# Shaping a nanobody against a YdhG-like protein

The target is a YdhG-like domain-containing protein from Aurantimicrobium, possibly a single domain of it.

Target sequence: MNDVVKYNEGSDPTNRPVIDFLFEEFQQALPTATFKVWHGAPVFFLEDIPVVGYQDHKHGVKVLFWSGKDFSEPGLLGIGKHRAAGITYTEVDAINVEDLRRYLRLSSEIIWDYRQLRSQN

The binder is a 116-residue nanobody with three binding loops, CDR1 to CDR3. Numbering is sequential along each chain, with no antibody scheme.

Starting binder: QVQLVESGGGLVRTGGSLRLSCAASGSDSDFYGHKWYRQAPGLQREWIATIDGGSGVYYASSVEGRFTGSRENEETVYLYLNNLEPEDTAVYYCEVLDEDFIDKYWGQGTQVTVSS

The predicted pose of the binder on its target:
């Protein structure tokens, strides 16, 4: 069993519908991505580069796009000190699906390879 | 600049207990989670516990049931070491991870020595 499937099955019941929806949407938008639990959260990778992930959190499901600051999307808030940005979803019925699908498309087109930070040393 | 301080190590007898602490500060971003590692003389560094940014606490089988991790806040975690044995003698390290999983920070470690 894939570790992301186990993570999703073990998630908070309140967040489970959002998590199941996001997992399906991510797979459809990123059909060539691999995915695994990375640092305790489901993360999707293109060519071993993390592009999008989600986390079961007490206040909702937190979604992070590793290049999200570069999307020019006012609905995403910066996370961390590099290029990541994200959004928290609390109910599946409140998800703006057109925005989500646009973010996912952008995450496949605008890719930030964080591993380049290591080579600059 | 991130500053990370492990503390609480020392010399104890077999069966004794210690509380280690790990405090991180000075980052421009929130921290996601903390991991505890230890390195005994002549051995490789060993993961022993993870206290993630959510509610999860996970342990290596070698310490499960004896060690307990807890989170005070986003910057500070504890590792309670109970029923210590000489084999637990090691330098204990804390690792913190930024919220985007990219930058990792380590402290200098805190020595735990368990005498028979």
């Amino acid at each position: 069993m894939n570790d992301v499937v186990k993570y999703n099955e073990g998630s908070d019941p309140t967040n489970r519908p959002v998590i199941d929806f996001l997992f399906e949407e991510f797979q459809q938008a990123l059909p060539t991505a691999t995915f695994k639990v990375w640092h305790g959260a489901p993360v999707f990778f293109l060519e071993d580069i993390p592009v999008v992930g989600y986390q079961d959190h007490k206040h909702g499901v937190k979604v992070l796009f590793w290049s999200g600051k570069d999307f020019s999307e006012p609905g995403l808030l910066g996370i961390g000190k590099h290029r990541a940005a994200g959004i928290t979803y609390t109910e599946v019925d409140a998800i703006n699906v057109e925005d989500l699908r646009r973010y996912l498309r952008l995450s496949s087109e605008i890719i930030w390879d964080y591993r380049q930070l290591r080579s600059q040393n | 600049q991130v500053q990370l301080v492990e503390s609480g190590g020392g010399l104890v007898r077999t069966g004794g207990s210690l509380r280690l602490s790990c405090a991180a500060s000075g980052s421009d971003s929130d921290f996601y989670g903390h991991k505890w590692y230890r390195q005994a003389p002549g051995l490789q560094r060993e993961w022993i516990a993870t206290i993630d940014g959510g509610s999860g606490v996970y342990y290596a089988s070698s310490v499960e049931g004896r060690f307990t991790g807890s989170r005070e806040n986003e910057e500070t975690v504890y590792l309670y070491l109970n029923n210590l044995e000489p084999e637990d003698t090691a330098v204990y390290y804390c690792e913190v991870l930024d919220e985007d999983f990219i930058d990792k920070y380590w402290g200098q470690g805190t020595q735990v020595t368990v005498s028979s």

The target's site spans strands, helices and loops, mixing aromatic residues such as His39, Trp66 and Tyr114 with charged ones such as Lys62 and Lys81. All structures and mutational effects here are computed, not measured. Each candidate mutates the incumbent, the best binder so far, and is compared with it.

## S29D + D30E + H34F

In CDR1, Ser29 grazes target Gly80 and Lys81, while Asp30 and His34 have no steady partners. What does changing all three do? The combination is predicted to be neutral, so the incumbent stays. Glu30 reaches target His57 and Lys62, but these contacts bring no net gain.

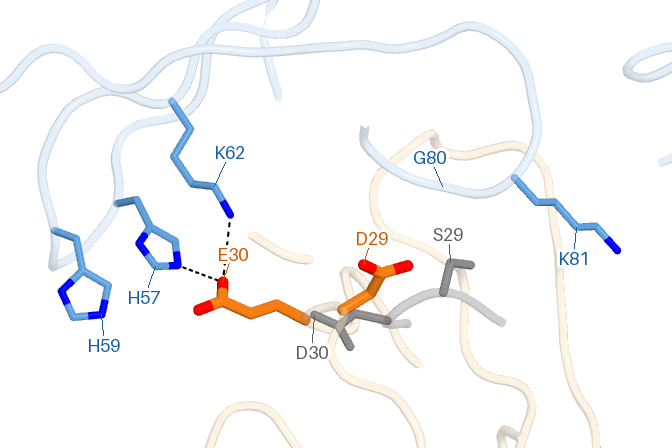
S29D and D30E near target His57, Lys62, Gly80 and Lys81, with old side chains gray, new ones orange and target residues blue. Throughout, dashed lines are the polar contacts of just the one model drawn; the text goes by what most predictions agree on, which may be fewer bonds.

## Y32W + D100L

Tyr32 hydrogen-bonds to the target's His39 backbone and rests on its Gln55, and Asp100's backbone bonds to target Trp66. Do greasier replacements help? The candidate is predicted to bind worse. The model cannot place it reliably, so neither mutation can be singled out.

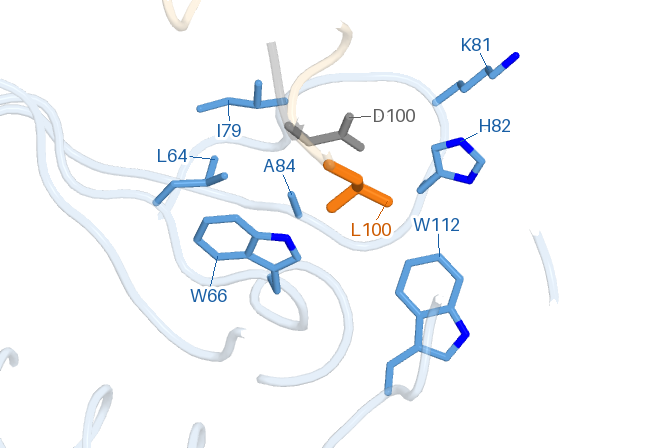
D100L near target Trp66, Lys81 and His82.

## D52S

Asp52 in CDR2 makes no lasting contact. Can changing it matter? D52S is predicted to be beneficial and enters the incumbent. Ser52 only brushes target His39, but binder Lys35 now hydrogen-bonds to that histidine, and Ser55 to target Asp56. Removing an unpaired charge probably lets its neighbours settle.

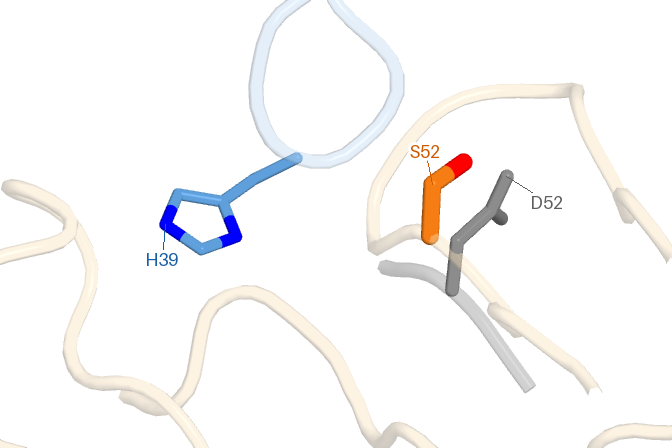
D52S beside target His39.

## S52D + D100E + I102M

Ser52 skims target His39, Asp100 holds target Trp66, and Ile102 lies against target His82, Trp112 and Tyr114. What if Asp52 returns alongside changes at the other two? The prediction falls far behind. Glu100 bonds extensively to the target's Lys81–Ala84 backbone, but the binder shifts, and its Tyr32 and Lys35 lose their bonds to target His39. Restoring Asp52 probably contributes.

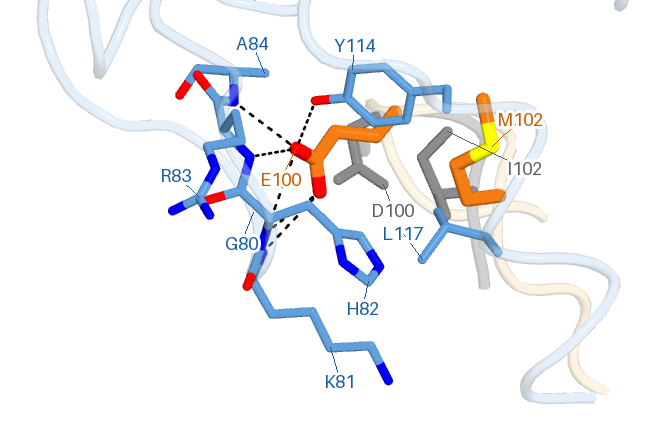
D100E and I102M near target Lys81, His82, Ala84 and Tyr114.

## Y58F + I102Y

Tyr58 in CDR2 rests on target Gly40, and Ile102 on an aromatic patch. Does moving a hydroxyl from one position to the other pay? This pair is predicted to be deleterious. Phe58 keeps its contact, while Tyr102 trades target His82 for neighbours including Trp38 and Pro50. Binder Tyr32 leaves target His39, perhaps because the larger ring at 102 nudges the binder aside.

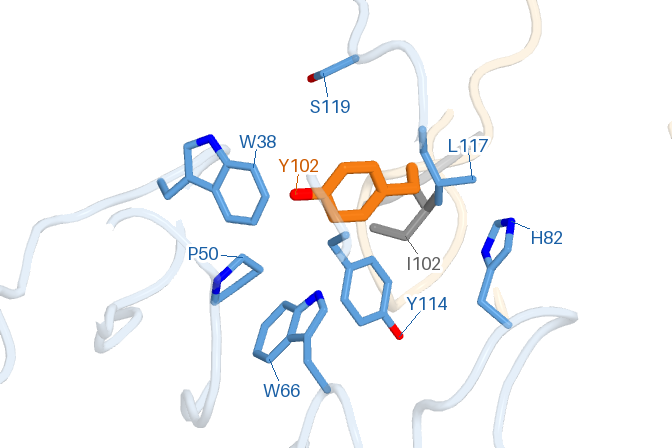
I102Y among target Trp38, Pro50, Trp66 and Tyr114.

## D28G + L97N + F101D

Asp28 touches target Lys81. In CDR3, Leu97 meets target His39, and Phe101 meets target Trp38, His39 and Trp66. How do glycine and two polar residues fare here? They are predicted to bind far worse, and no dependable structure emerges. Burying polar groups against these rings may be costly.

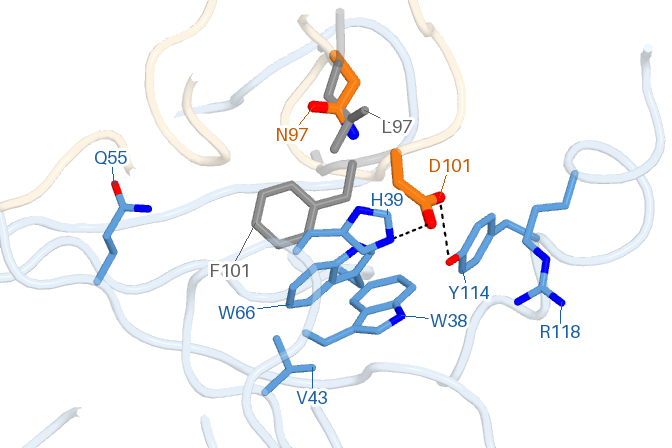
L97N and F101D near target Trp38, His39 and Trp66.

## Y32R + D103N + Y105L

Tyr32 contacts target His39 and Gln55, while Asp103 and Tyr105 hydrogen-bond to target His82 and Lys81, respectively. Are they replaceable? The candidate comes out far behind in the prediction, with its placement uncertain. Adding a positive charge and removing a negative one plausibly suits this lysine-bearing site poorly.

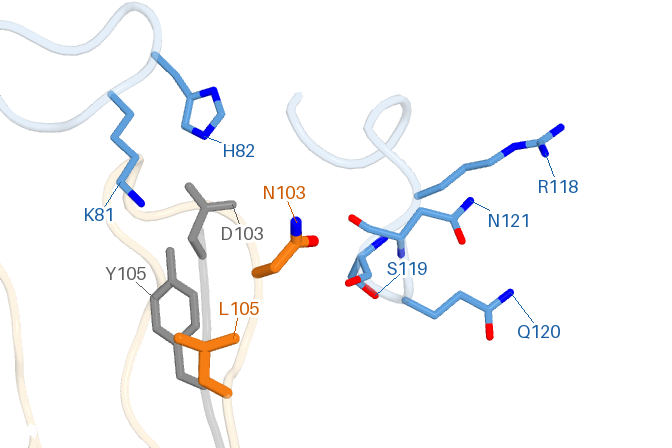
D103N and Y105L, overlaid on the earlier pose, near target Lys81 and His82.

## Y32T + G54H + Y58S

Tyr32 and Tyr58 cover target His39 and Gly40, and Gly54 lightly touches target Asp56 and His57. What happens when both tyrosines shrink and the glycine grows? Predicted binding worsens. The binder moves, and His54 meets target Asp12, His57 and Lys58. Thr32 and Ser58 touch little, so the lost ring packing may outweigh that gain.

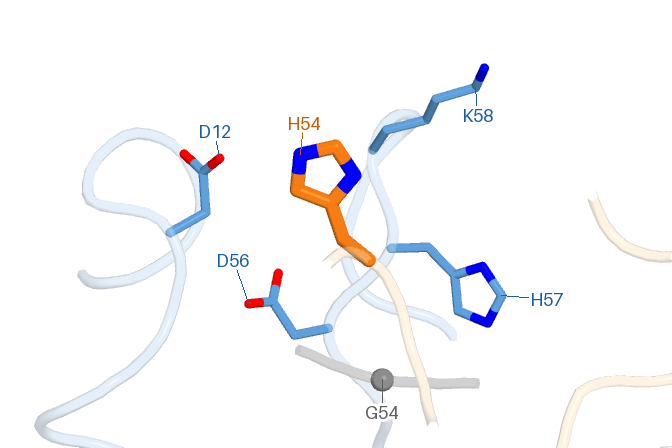
G54H, with the old binder overlaid on the new pose, near target Asp12, His57 and Lys58.

## K35A + Y58I + E99D

Lys35 bonds to target His39, Tyr58 lies on target Gly40, and Glu99 forms a salt bridge with target Lys62. Will shorter side chains serve? They are predicted to be strongly deleterious. All three contacts vanish, although Asp99 still touches target Ile79. The replacements probably lack the reach.

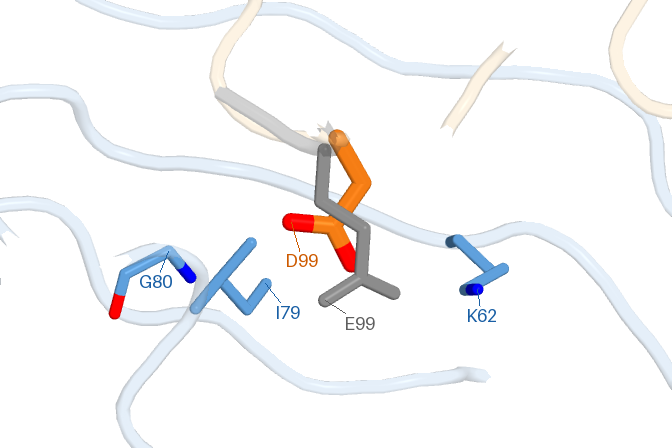
E99D near target Lys62 and Ile79.

## Y58F + L97V + F101G

Tyr58 sits on target Gly40, Leu97 on target His39, and Phe101 against target Trp38, His39 and Trp66. What does trimming each one do? The candidate is predicted to bind better and becomes the incumbent. Phe58 adds target Tyr7 and Val37, Val97 keeps target His39, and Gly101's backbone bonds to that histidine. Binder Tyr32 now reaches target Trp66, and Asp30 takes over target Lys62 from Glu99. Removing the ring at 101 may make room for Tyr32, though no mutation is tested alone.

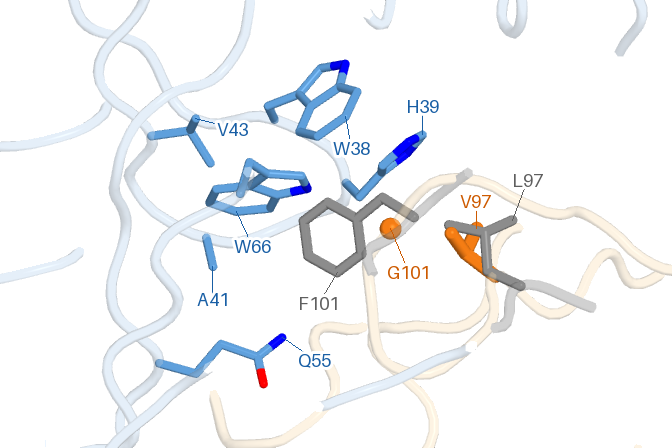
L97V and F101G near target Trp38, His39 and Trp66.

## G53H + V97P

Gly53 grazes target Gln55 and His57, and Val97 contacts target His39. Is there room for a ring at each? The prediction says this pair binds worse. His53 settles against both neighbours and Pro97 keeps its contact, but the binder shifts and Tyr32 loses target Gln55. Crowding at 53 or a stiffened CDR3 could be responsible.

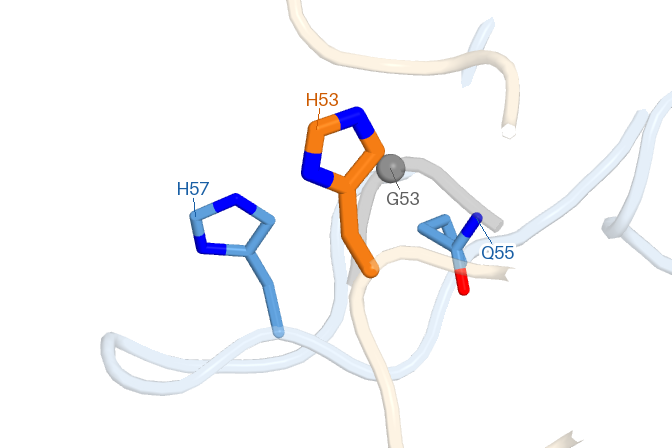
G53H beside target Gln55 and His57.

## D30N + D100N

Asp30 pairs with target Lys62, and Asp100 bonds through its backbone to target Trp66. Do their charges matter? Neutralizing both is predicted to be deleterious. Asn100 keeps the backbone bond, but Asn30 loses the salt bridge and binder Ile102 slips off target Trp66 and His82. At least one of the acids seems useful.

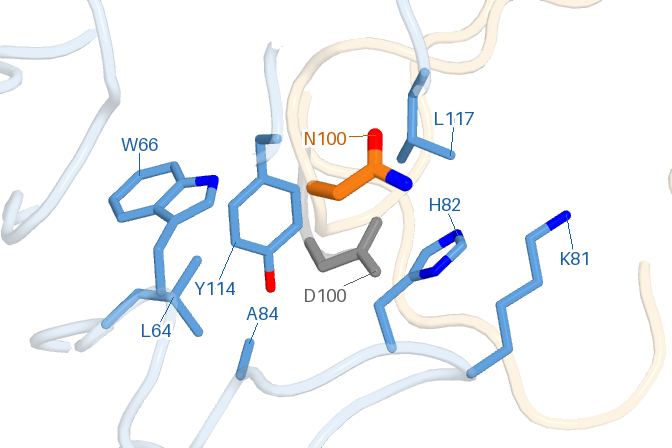
D100N near target Trp66, His82 and Tyr114.

## D30E + Y32L + S55G

Asp30 binds target Lys62, Tyr32 nestles among target His39, Gln55, Leu64 and Trp66, and Ser55 bonds to target Asp56. Can a longer acid, a leucine and a glycine stand in? They come out behind in the prediction. Glu30 keeps the salt bridge, but Leu32 misses target Leu64 and Trp66, and Gly55 has no steady partner. Either loss could explain the drop.

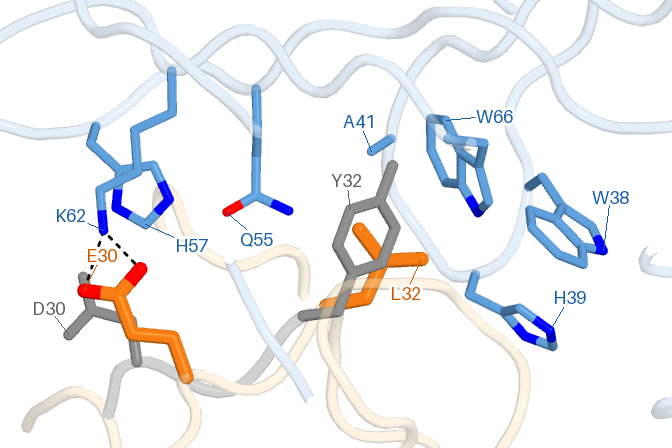
D30E and Y32L near target His39, Lys62 and Trp66.

## S52L + G101I + D103T

Ser52 bonds to the target's Gly40 backbone, Gly101 to its His39, and Asp103 to its Lys81 and His82. How do branched side chains fare? They are predicted to bind far worse, without a trustworthy binding geometry. Bulk at two close approaches and the loss of an acid are both plausible causes.

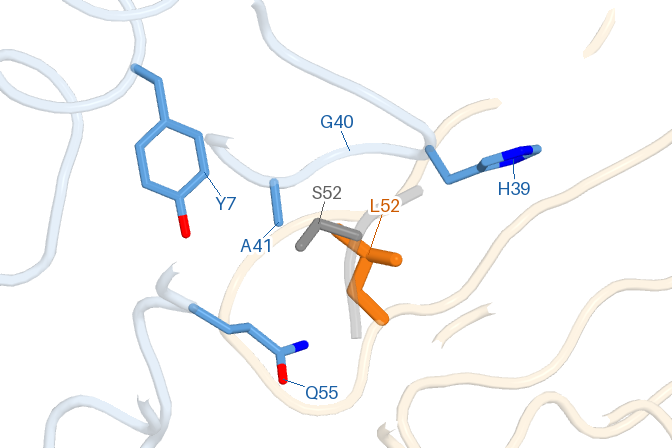
S52L near target Tyr7, His39 and Gly40.

## D30E + Y32A

Asp30 pairs with target Lys62, and Tyr32 engages target Gln55 and its neighbours through both ring and backbone. Is the backbone enough? The candidate trails in the prediction. The salt bridge and backbone bond survive, but the ring's packing disappears. Since D30E earlier belonged to a neutral candidate, the missing ring is the likelier cause.

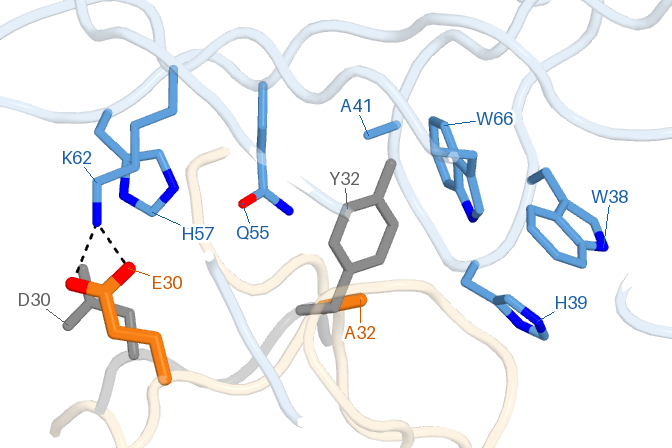
D30E and Y32A near target Gln55, Lys62 and Trp66.

## G53T + S55T + I102Y

Gly53 skims target Gln55 and His57, Ser55 bonds to target Asp56, and Ile102 contacts target Trp66, His82, Tyr114 and Leu117. Does enlarging all three help? The change is predicted to be deleterious. Thr53 and Thr55 find target backbone partners, but Tyr102 again abandons target His82, and binder Tyr32 and Ser52 lose hydrogen bonds. The extra bulk seems to displace existing contacts.

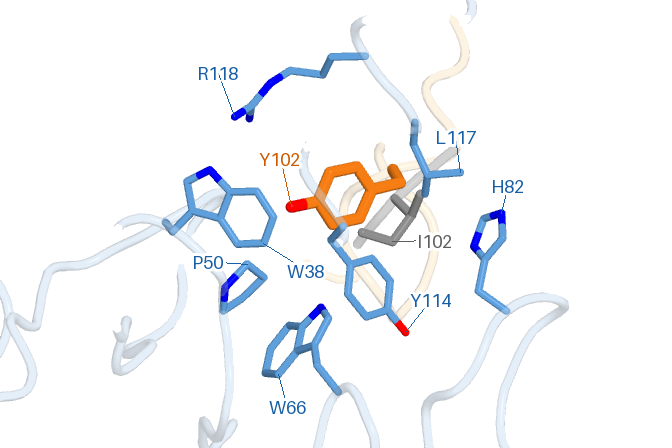
I102Y near target Trp38, His82 and Tyr114.

## Y32K + S52R + G53N

Tyr32 fills the space by target His39 and Trp66, Ser52 hugs target Gly40, and Gly53 lies near target Gln55. What do longer polar side chains bring? Predicted binding is much worse. Arg52 forms a salt bridge with target Asp56 and Asn53 bonds to target Gln55, but Lys32 retains only target His39. The new polar contacts apparently cannot replace the snug fit.

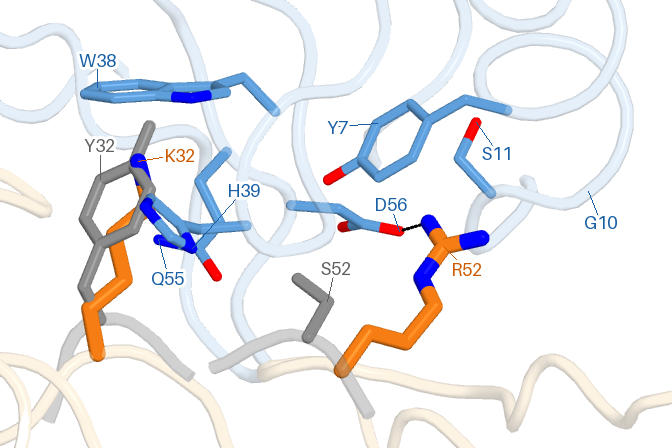
Y32K and S52R near target Tyr7, His39 and Asp56.

## G33S + G56R

Gly33 in CDR1 has no steady partner, and Gly56 in CDR2 just brushes target Tyr7. What do side chains do here? The pair is predicted to be beneficial and joins the incumbent. Ser33 bonds to the target's His39 backbone, while Arg56 bonds to its Tyr7 backbone and lies along its Tyr7 and Gly10. Together these probably outweigh the bonds lost between binder Ser55 and target Asp56.

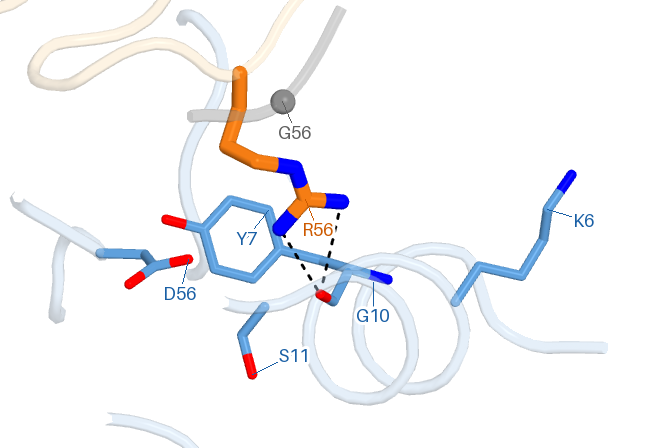
G56R beside target Tyr7 and Gly10.

## What the target wants

The best design carries G33S + D52S + G56R + Y58F + L97V + F101G. It is predicted to bind far better than the start, with a confidently modelled interface.

Final binder: QVQLVESGGGLVRTGGSLRLSCAASGSDSDFYSHKWYRQAPGLQREWIATISGGSRVFYASSVEGRFTGSRENEETVYLYLNNLEPEDTAVYYCEVVDEDGIDKYWGQGTQVTVSS

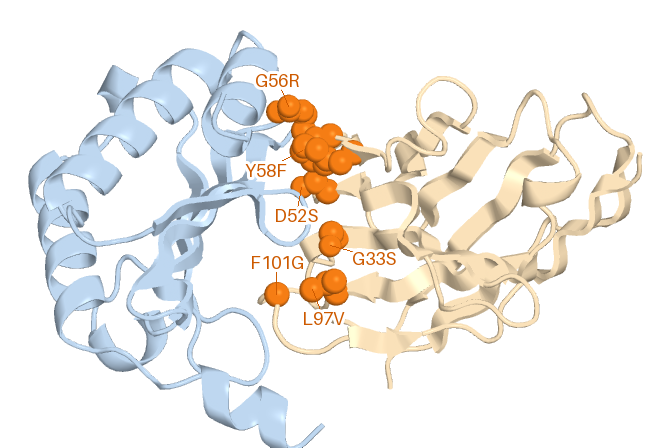
The final complex, with the target pale blue, the binder pale orange and side chains that differ from the start as orange spheres.

The predictions favor a binder that surrounds target His39 with Tyr32, Ser33, Lys35 and a compact hydrophobic Val97. Tyrosine at 32 also reaches target Trp66, and every candidate replacing it falls behind. In CDR2, a small uncharged Ser52 and an aromatic Phe58 suit target Gly40, while Arg56 extends to the helix bearing target Tyr7.

Elsewhere, the predictions favor acids at binder positions 30 and 103, facing target Lys62 and Lys81. They also favor keeping Glu99 and Asp100, glycine at 101, and isoleucine at 102 against target Trp66, His82 and Tyr114.

They disfavor charge or bulk at binder position 52, enlarging Gly53, tyrosine at 102, and new contacts gained by loosening the hold on target His39. Only D52S is tested alone, so the other preferences are inferred from combinations.